The target was a serine hydrolase domain-containing protein from Dothideomycetes.

Target sequence: MQAQLVAHNLIIPLLTLQAAVRIELGDGHTYEYIDGTVSVQLAPEMKGLFPATGDYFDYYSSQNDSKIKALEDLGAFIENEGPYDGILGFSHGAALAAAYMVREAQHNPTKHLVEPAFKVAIFYSSIGVVDPSHLLEHGTERWLSGSEGPLIQIPTAHIWGKNDDEWSKASNEVAMLCESTKRSVFIHNGGHEIPGSKDRAGLYGTVHAIRRAIDDAFSFQVA

Starting minibinder sequence: MEELKEALRKAHDIADYFLENYIENEGEYPEEDLDKAEALIDKLLALIRTAKTESDFKDVEDALQDLKFFLEDNFEGFEEWYESQ

The two are predicted to dock like this:
């Protein structure tokens, strides 16, 4: 989880998000700041967000404490290094991002609607999302169902593979937690992965789902 | 503002149609034409997002026309679809 979280949960200021989005959206320019020189250094630079391997195989209560800690660490990072305009997560990182936003709605409902922590969110191949209030109050996991949506009211993009047999249903559940008039969904032909250059249609569809969410967040917010 | 909202909707509808009908059939079209179509879509969307002045609105309309004509000239079925929207 934490490796995927850090690689795909980059909390990006508006200017940085636009650069990363442009690079990811087809020009190959991500290479200069994220891809070419930082891939090895991303792991060392991200170690503050990577708990020791094996934590998610601990006892049940330890696993839940790790999830609570991850939410608290994400919140502290946003407070110390923010503000950010958007969040992007892959797999466990997508679920962490979603849980964070649900927690903000649960704890700060007025602020969440007026001044959300993020203006846009991008979810790649998300796994299931645990109800953060239930986890904090009861110490047990309660998986959020899409029928409980919408809990996330900002524009969102959701990308997953139709052959992701383990997690495609969970990704759809996360999409249903988000406001239907503001979500963009693209389902590619792959598995639990981000479409690469070998999959032109997968890459194009991914880029345009993200672009639509960003446009919804930043182009016509008032009206 | 309403004109920009309509342009944005058109741009995204074109992008979706292009994906579904041309990118997914990439072997039927020259790579150079697919690349140029993507660049024109990207340019149009970028112009819409930053448009503020009447000169910017003209640039958006020009970019939409450039995209429309290029797709009509090089991609089968686009004109019929576009006029049906």
């Amino acid at each position: 989880m934490q490796a995927q979280l850090v690689a795909h949960n980059l909390i990006i200021p508006l200017l940085t998000l636009q650069a990363a989005v442009r690079i990811e959206l087809g020009d190959g320019h991500t290479y200069e700041y994220i891809d070419g020189t930082v891939s090895v250094q991303l792991a060392p630079e991200m170690k503050g967000l990577f708990p020791a391997t094996g934590d998610y195989f601990d006892y049940y209560s330890s696993q839940n404490d790790s999830k609570i800690k991850a939410l608290e660490d994400l919140g502290a990072f946003i407070e110390n290094e923010g503000p950010y305009d958007g969040i992007l997560g892959f797999s466990h990182g997508a679920a962490l991002a979603a849980a964070y936003m649900v927690r903000e709605a649960q704890h700060n409902p007025t602020k969440h609607l007026v001044e959300p922590a993020f203006k846009v969110a991008i979810f790649y191949s998300s796994i299931g999302v645990v109800d953060p209030s239930h986890l904090l109050e009861h110490g047990t996991e309660r998986w959020l169902s899409g029928s409980e949506g919408p809990l996330i009211q900002i524009p969102t993009a959701h990308i997953w593979g139709k052959n992701d047999d383990e997690w495609s249903k969970a990704s759809n559940e996360v999409a249903m937690l988000c406001e239907s008039t503001k979500r963009s969904v693209f389902i590619h032909n792959g598995g639990h992965e981000i479409p690469g250059s070998k999959d032109r249609a997968g890459l194009y569809g991914t880029v345009h789902a993200i672009r639509r969410a960003i446009d919804d967040a930043f182009s016509f917010q008032v009206a | 503002m309403e004109e920009l909202k309509e342009a944005l909707r058109k741009a995204h509808d074109i992008a979706d149609y292009f994906l579904e009908n041309y990118i997914e059939n990439e072997g039927e079209y020259p790579e150079e034409d697919l690349d140029k179509a993507e660049a024109l879509i990207d340019k149009l969307l970028a112009l819409i997002r930053t448009a503020k002045t009447e000169s910017d609105f003209k640039d958006v309309e020009d970019a939409l026309q450039d995209l429309k004509f290029f797709l009509e000239d090089n991609f089968e079925g686009f004109e019929e679809w576009y006029e049906s929207q």

All structures and binding outcomes here were predicted by computation, not measured.

## Candidate 1: positions 4 and 8

Swapping L to K at both positions 4 and 8 was a large predicted loss for binding, so the starting design remained the parent. In the binder's first helix, both leucines had rested against target F220, and L8 also against target D215. The candidate could not be placed reliably, plausibly because charged lysines made poor partners for an aromatic ring.

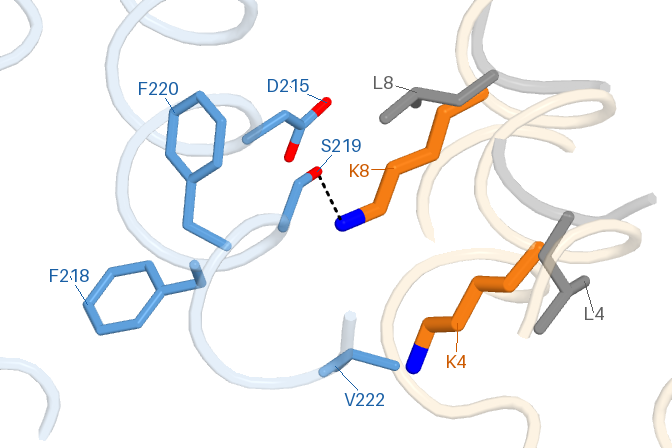
L to K at positions 4 and 8 near target D215 and F220, with old side chains gray, new ones orange and target residues blue. Dashes in these pictures mark polar contacts in a single prediction; the description keeps to bonds found in a majority of the models.

## Candidate 2: positions 19 and 42

This candidate combined L to V at position 19 with D to M at position 42. The predicted call was reduced binding, and both were dropped. Binder L19 had covered target F186, A201, Y204 and G205, while D42, in the binder's second helix, had formed a salt bridge with target R211. No dependable complex emerged; the shorter valine, the missing charge or both could have been responsible.

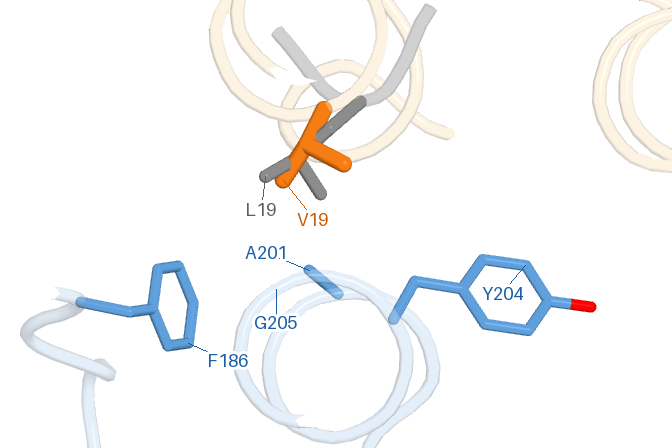
L to V at position 19, with target F186, A201, Y204 and G205.

## Candidate 3: positions 9 and 12

With R to N at position 9 and H to Y at position 12, predicted binding was stronger than the parent's, and this became the new parent. Binder H12 had lain against target R212 and hydrogen-bonded to D215. Tyrosine kept these contacts, leaned on target R211 and added hydrogen bonds to the backbone of R211 and R212. Binder R49 also met target D215. Binder N9 only grazed R212, so tyrosine's longer reach seemed the likelier cause, though neither swap was tried alone.

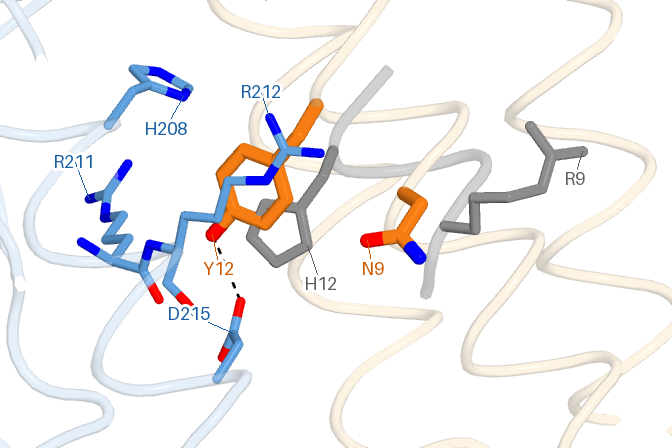
H to Y at position 12 and R to N at position 9, with target H208, R211, R212 and D215.

## Candidate 4: positions 8 and 19

L to K at position 8 with L to I at position 19 weakened predicted affinity, and the parent stood. Binder K8 traded leucine's packing on target D215 and F220 for a salt bridge with D216, and binder K5 lost F220 too. Binder I19 kept target Y204 but not F186 or A201. The new charge pair apparently did not repay the lost packing.

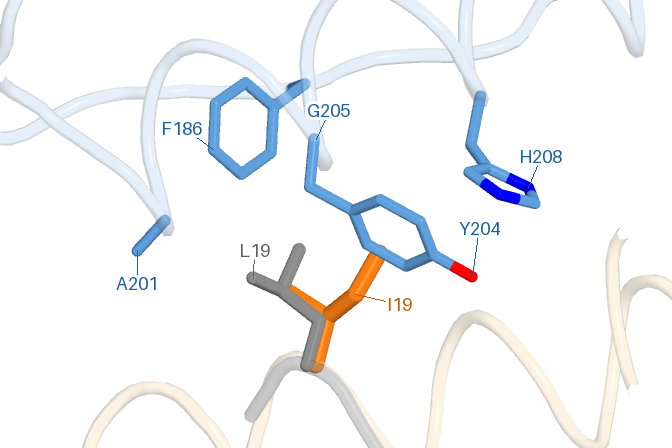
L to I at position 19, with target F186, A201 and Y204.

## Candidate 5: positions 4 and 24

L to K at position 4 and E to D at position 24 left the binder holding the target less tightly in the prediction, so neither was kept. Unlike leucine, binder K4 only brushed target F220, and binder I48 lost that ring. Binder D24 settled closer to target A201 and L19 regained target G205, but the thinner cover around F220 may have mattered more.

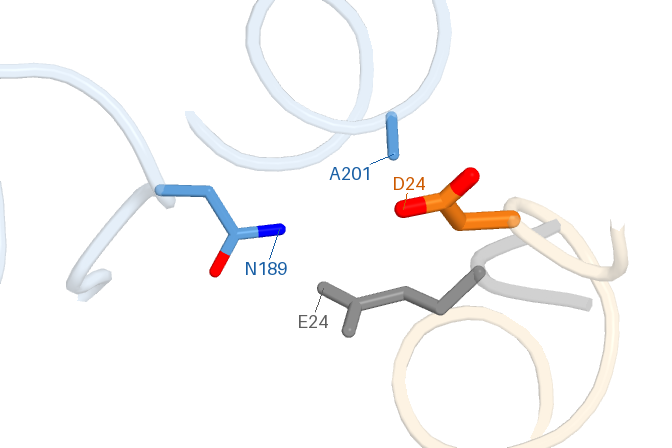
E to D at position 24, with target N189 and A201.

## Candidate 6: positions 5 and 8

With K to R at position 5 and L to M at position 8, the parent was outperformed in predicted binding, and both swaps were carried forward. Binder R5 stayed against target F220 and added a salt bridge with D216. The flexible, nonpolar M8 kept leucine's contacts with target D215 and F220 and also reached S219. Together they probably helped by adding a charge pair without sacrificing packing.

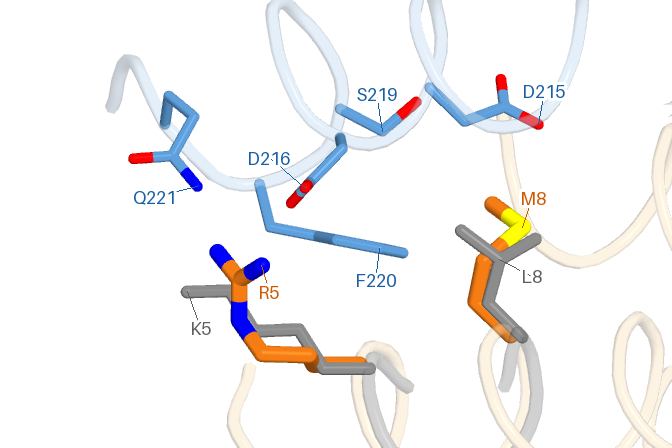
K to R at position 5 and L to M at position 8, with target D215, D216, S219 and F220.

## Candidate 7: positions 8 and 50

M to K at position 8 with T to S at position 50 was a large predicted loss for binding and was discarded. Binder K8 still touched target F220 but left D215 and S219. It paired with target D216 while binder R5 lost that partner, suggesting that the salt bridge had merely moved at the expense of packing. Position 50 had no lasting target contact in either form.

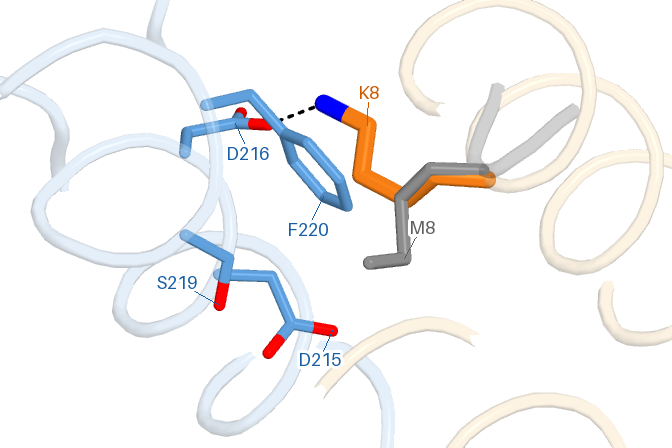
M to K at position 8, with target D215, D216, S219 and F220.

## Candidate 8: position 19

The swap here was L to N at position 19. The predicted call was greatly enhanced binding, making this the parent. Asparagine gave up target F186 but stayed against A201 and Y204 and hydrogen-bonded to the A201 backbone. Binder E24 gained a hydrogen bond to target N189 and contact with A201, and binder Y12 met target H208. The amide may have anchored the first helix in a way leucine could not.

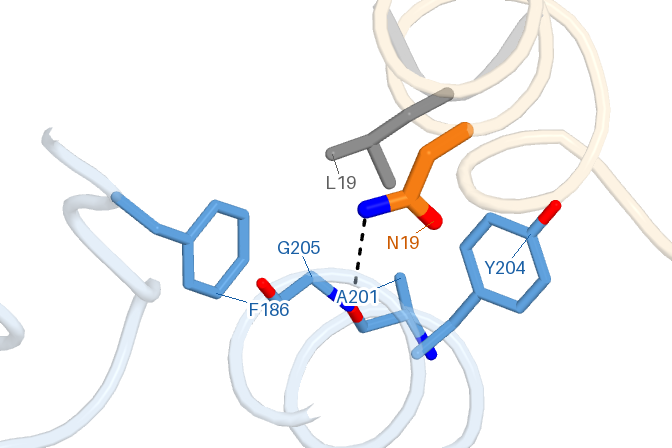
L to N at position 19, with target F186, A201, Y204 and G205.

## Candidate 9: position 19

With N to S at position 19, modelled binding was much weaker than for the parent, which was retained. Serine touched only target Y204, losing the backbone hydrogen bond, and binder E24 also came away from target A201. Polarity alone seemed insufficient, as serine was probably too short to bridge the gap.

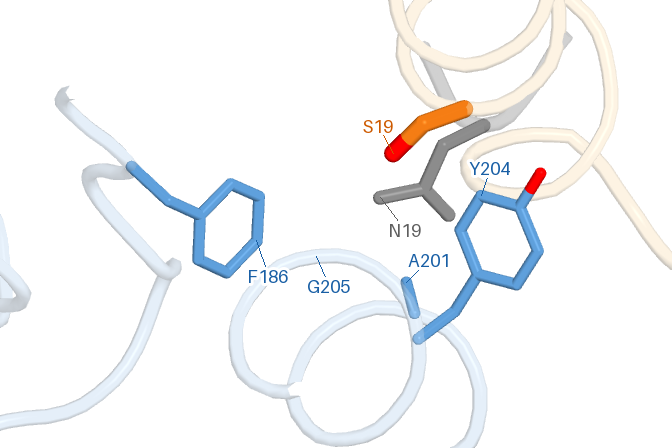
N to S at position 19, with target F186, A201, Y204 and G205.

## Candidate 10: positions 12 and 31

Y to E at position 12 with E to Q at position 31 sharply weakened predicted affinity, and neither was adopted. The candidate had no trustworthy bound arrangement. Binder Y12 had spanned target H208, R211, R212 and D215, whereas binder E31 had only skimmed target R200, making the missing tyrosine the likelier explanation.

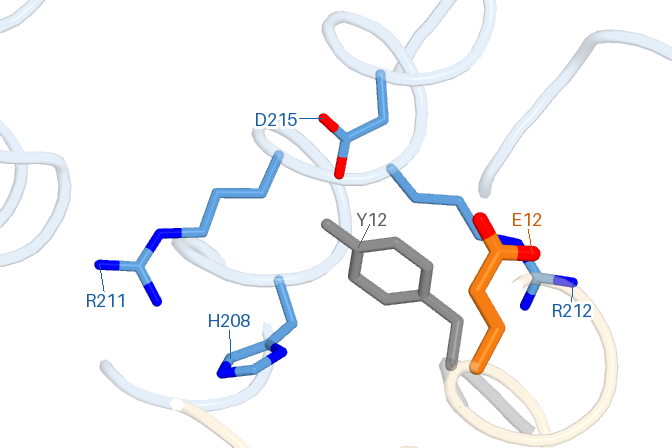
Y to E at position 12, laid onto the parent's pose, with target H208, R211, R212 and D215.

## Candidate 11: positions 31 and 34

E to A at position 31 and L to I at position 34 left predicted binding about as tight as before, and the parent stayed. Both sat in the binder's second helix near target R200. Alanine lost a marginal contact with it, and isoleucine touched it more lightly than leucine had, so neither contact appeared to contribute much.

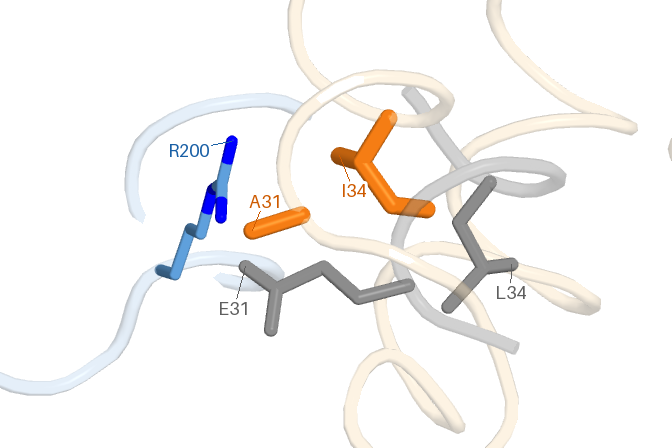
E to A at position 31 and L to I at position 34, with target R200.

## Candidate 12: position 12

After Y to F at position 12, the parent remained by far the better predicted binder. Phenylalanine still lay against target H208, R211 and R212, but lost all contact with D215 and the hydrogen bond to the R211 backbone. Because only a hydroxyl had been removed, this pointed to hydrogen bonding as central to tyrosine's value.

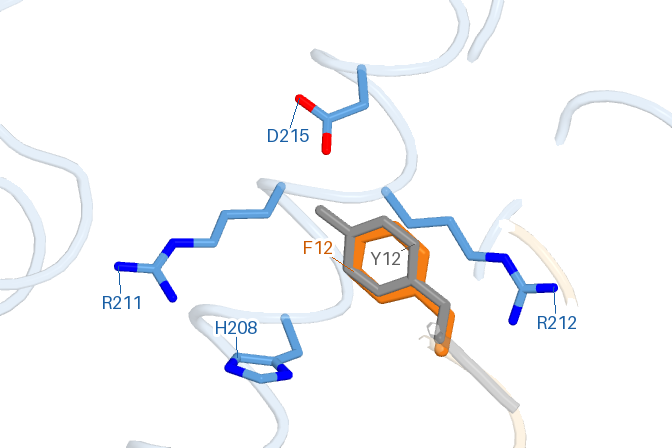
Y to F at position 12, with target H208, R211, R212 and D215.

## Candidate 13: position 42

D to F at position 42 was a large loss for computed binding and was not kept. The ring rested on target R211 but could not replace aspartate's salt bridge. Binder A15 and E38 picked up target H208, yet binder R5 and E38 lost their salt bridges to target D216 and R200, and binder N19 left target Y204. The bulky group may have shifted the whole interface.

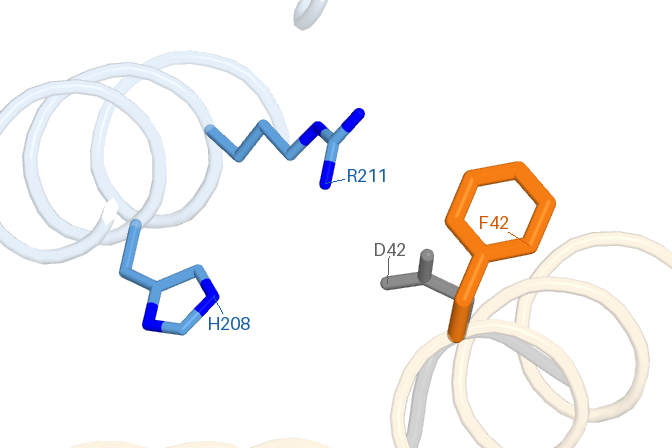
D to F at position 42, with target H208 and R211.

## Candidate 14: position 35

This candidate carried D to E at position 35. The predicted call was essentially unchanged binding, and the parent was kept. Aspartate's salt bridge with target R200 became a glancing contact, perhaps tolerated because binder E26 and E38 also paired with that arginine.

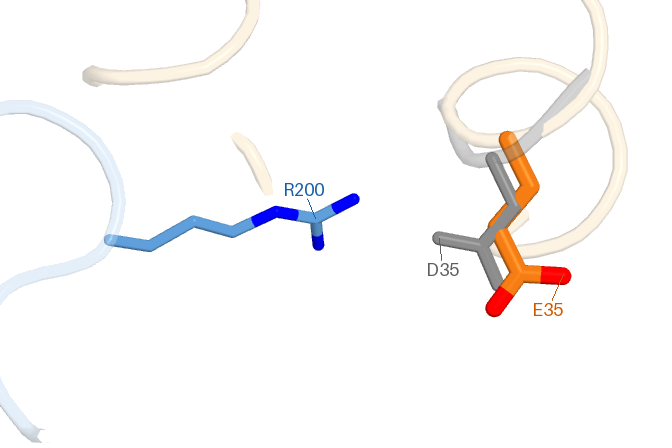
D to E at position 35, with target R200.

## Candidate 15: position 1

With M to S at position 1, predicted binding was about the same as for the parent, which stayed in place. Methionine, at the binder's tip, had leaned on target F220, while serine hardly reached it. This outer part of the packing seemed dispensable.

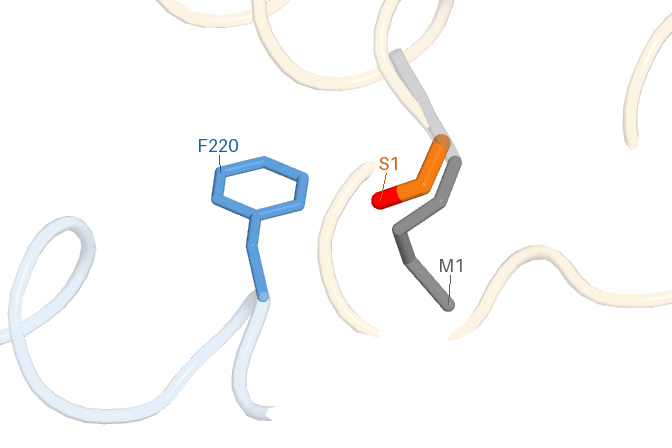
M to S at position 1, with target F220.

## Candidate 16: position 12

Y to E at position 12, this time alone, greatly weakened predicted affinity and was rejected. Again no reliable complex was obtained. Although target R211 and R212 offered positive charge, glutamate lacked tyrosine's ring and hydrogen-bond donor, and was probably repelled by target D215.

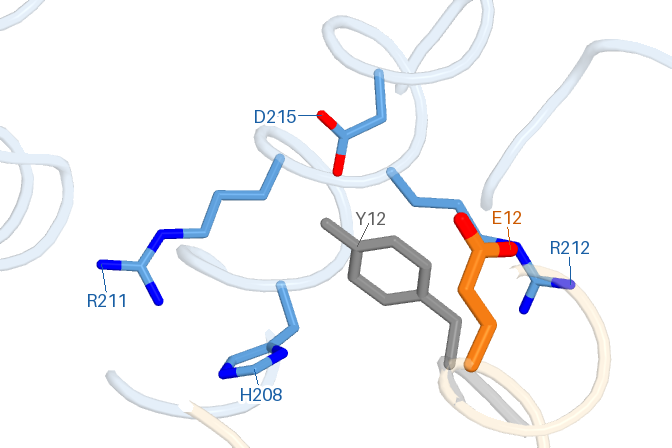
Y to E at position 12, overlaid on the parent's pose, with target H208, R211, R212 and D215.

## Candidate 17: positions 1 and 12

M to F at position 1 and Y to Q at position 12 left the binder far less tightly bound in the prediction, so the parent stood. The placement was too uncertain to show whether binder F1 kept methionine's contact with target F220. The result fitted the other losses of tyrosine, suggesting that a neutral amide was no substitute, though the swaps were not separated.

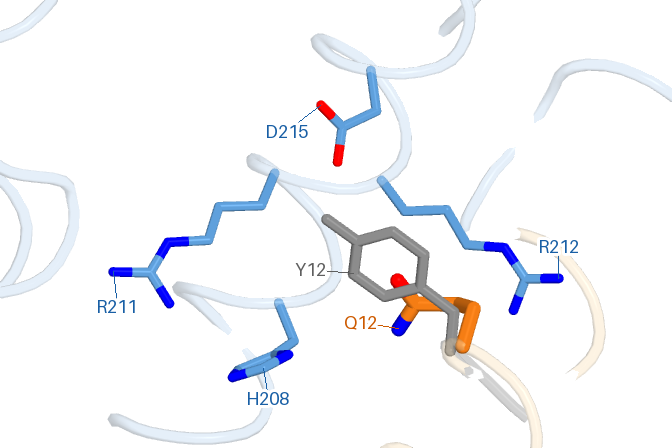
Y to Q at position 12, laid onto the parent's pose, with target H208, R211, R212 and D215.

## Candidate 18: positions 26 and 31

After E to I at position 26 and E to R at position 31, the parent was still the better predicted binder. Isoleucine removed a salt bridge from the binder's loop to target R200, and binder R31 brought a positive charge close to that same arginine. Either could have reduced the attraction there.

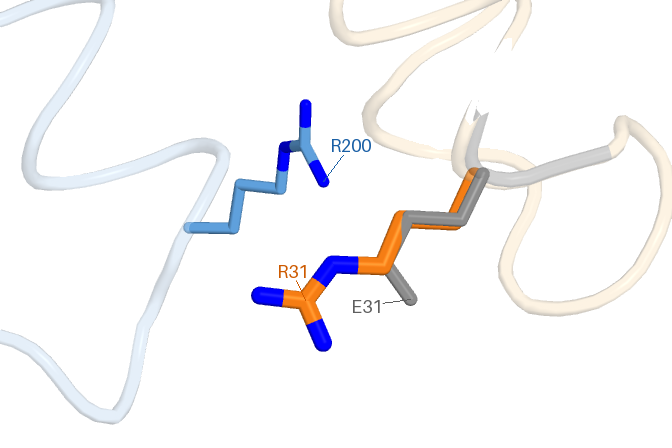
E to R at position 31, with target R200.

## The resulting design

Candidate 8 was the best overall, with far stronger predicted binding than the start. It carried K to R at position 5, L to M at position 8, R to N at position 9, H to Y at position 12 and L to N at position 19.

Final sequence: MEELREAMNKAYDIADYFNENYIENEGEYPEEDLDKAEALIDKLLALIRTAKTESDFKDVEDALQDLKFFLEDNFEGFEEWYESQ

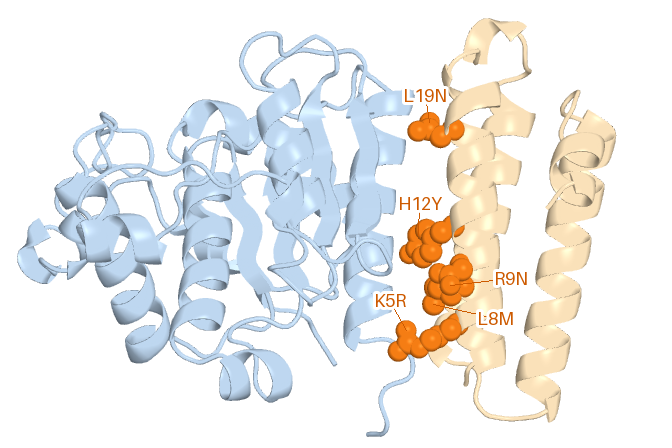
The whole final complex, with the target pale blue, the binder pale orange and side chains that differ from the start as orange spheres.

The predictions most clearly favored tyrosine at binder position 12, hydrogen-bonding to target D215 and the R211 backbone, and asparagine at position 19, reaching the target's A201 backbone. They also favored nonpolar side chains at positions 4 and 8 around target F220, with arginine at position 5 pairing with target D216, although that evidence came from paired swaps. Acidic binder residues suited the target's arginines: D42 at R211, and a cluster including E26 and E38 at R200. Positions 1, 34 and 35 tolerated modest changes. The predictions argued against lysine at positions 4 or 8, removing the hydroxyl or ring at 12, serine at 19, a bulky ring at 42, and a more positive surface facing target R200.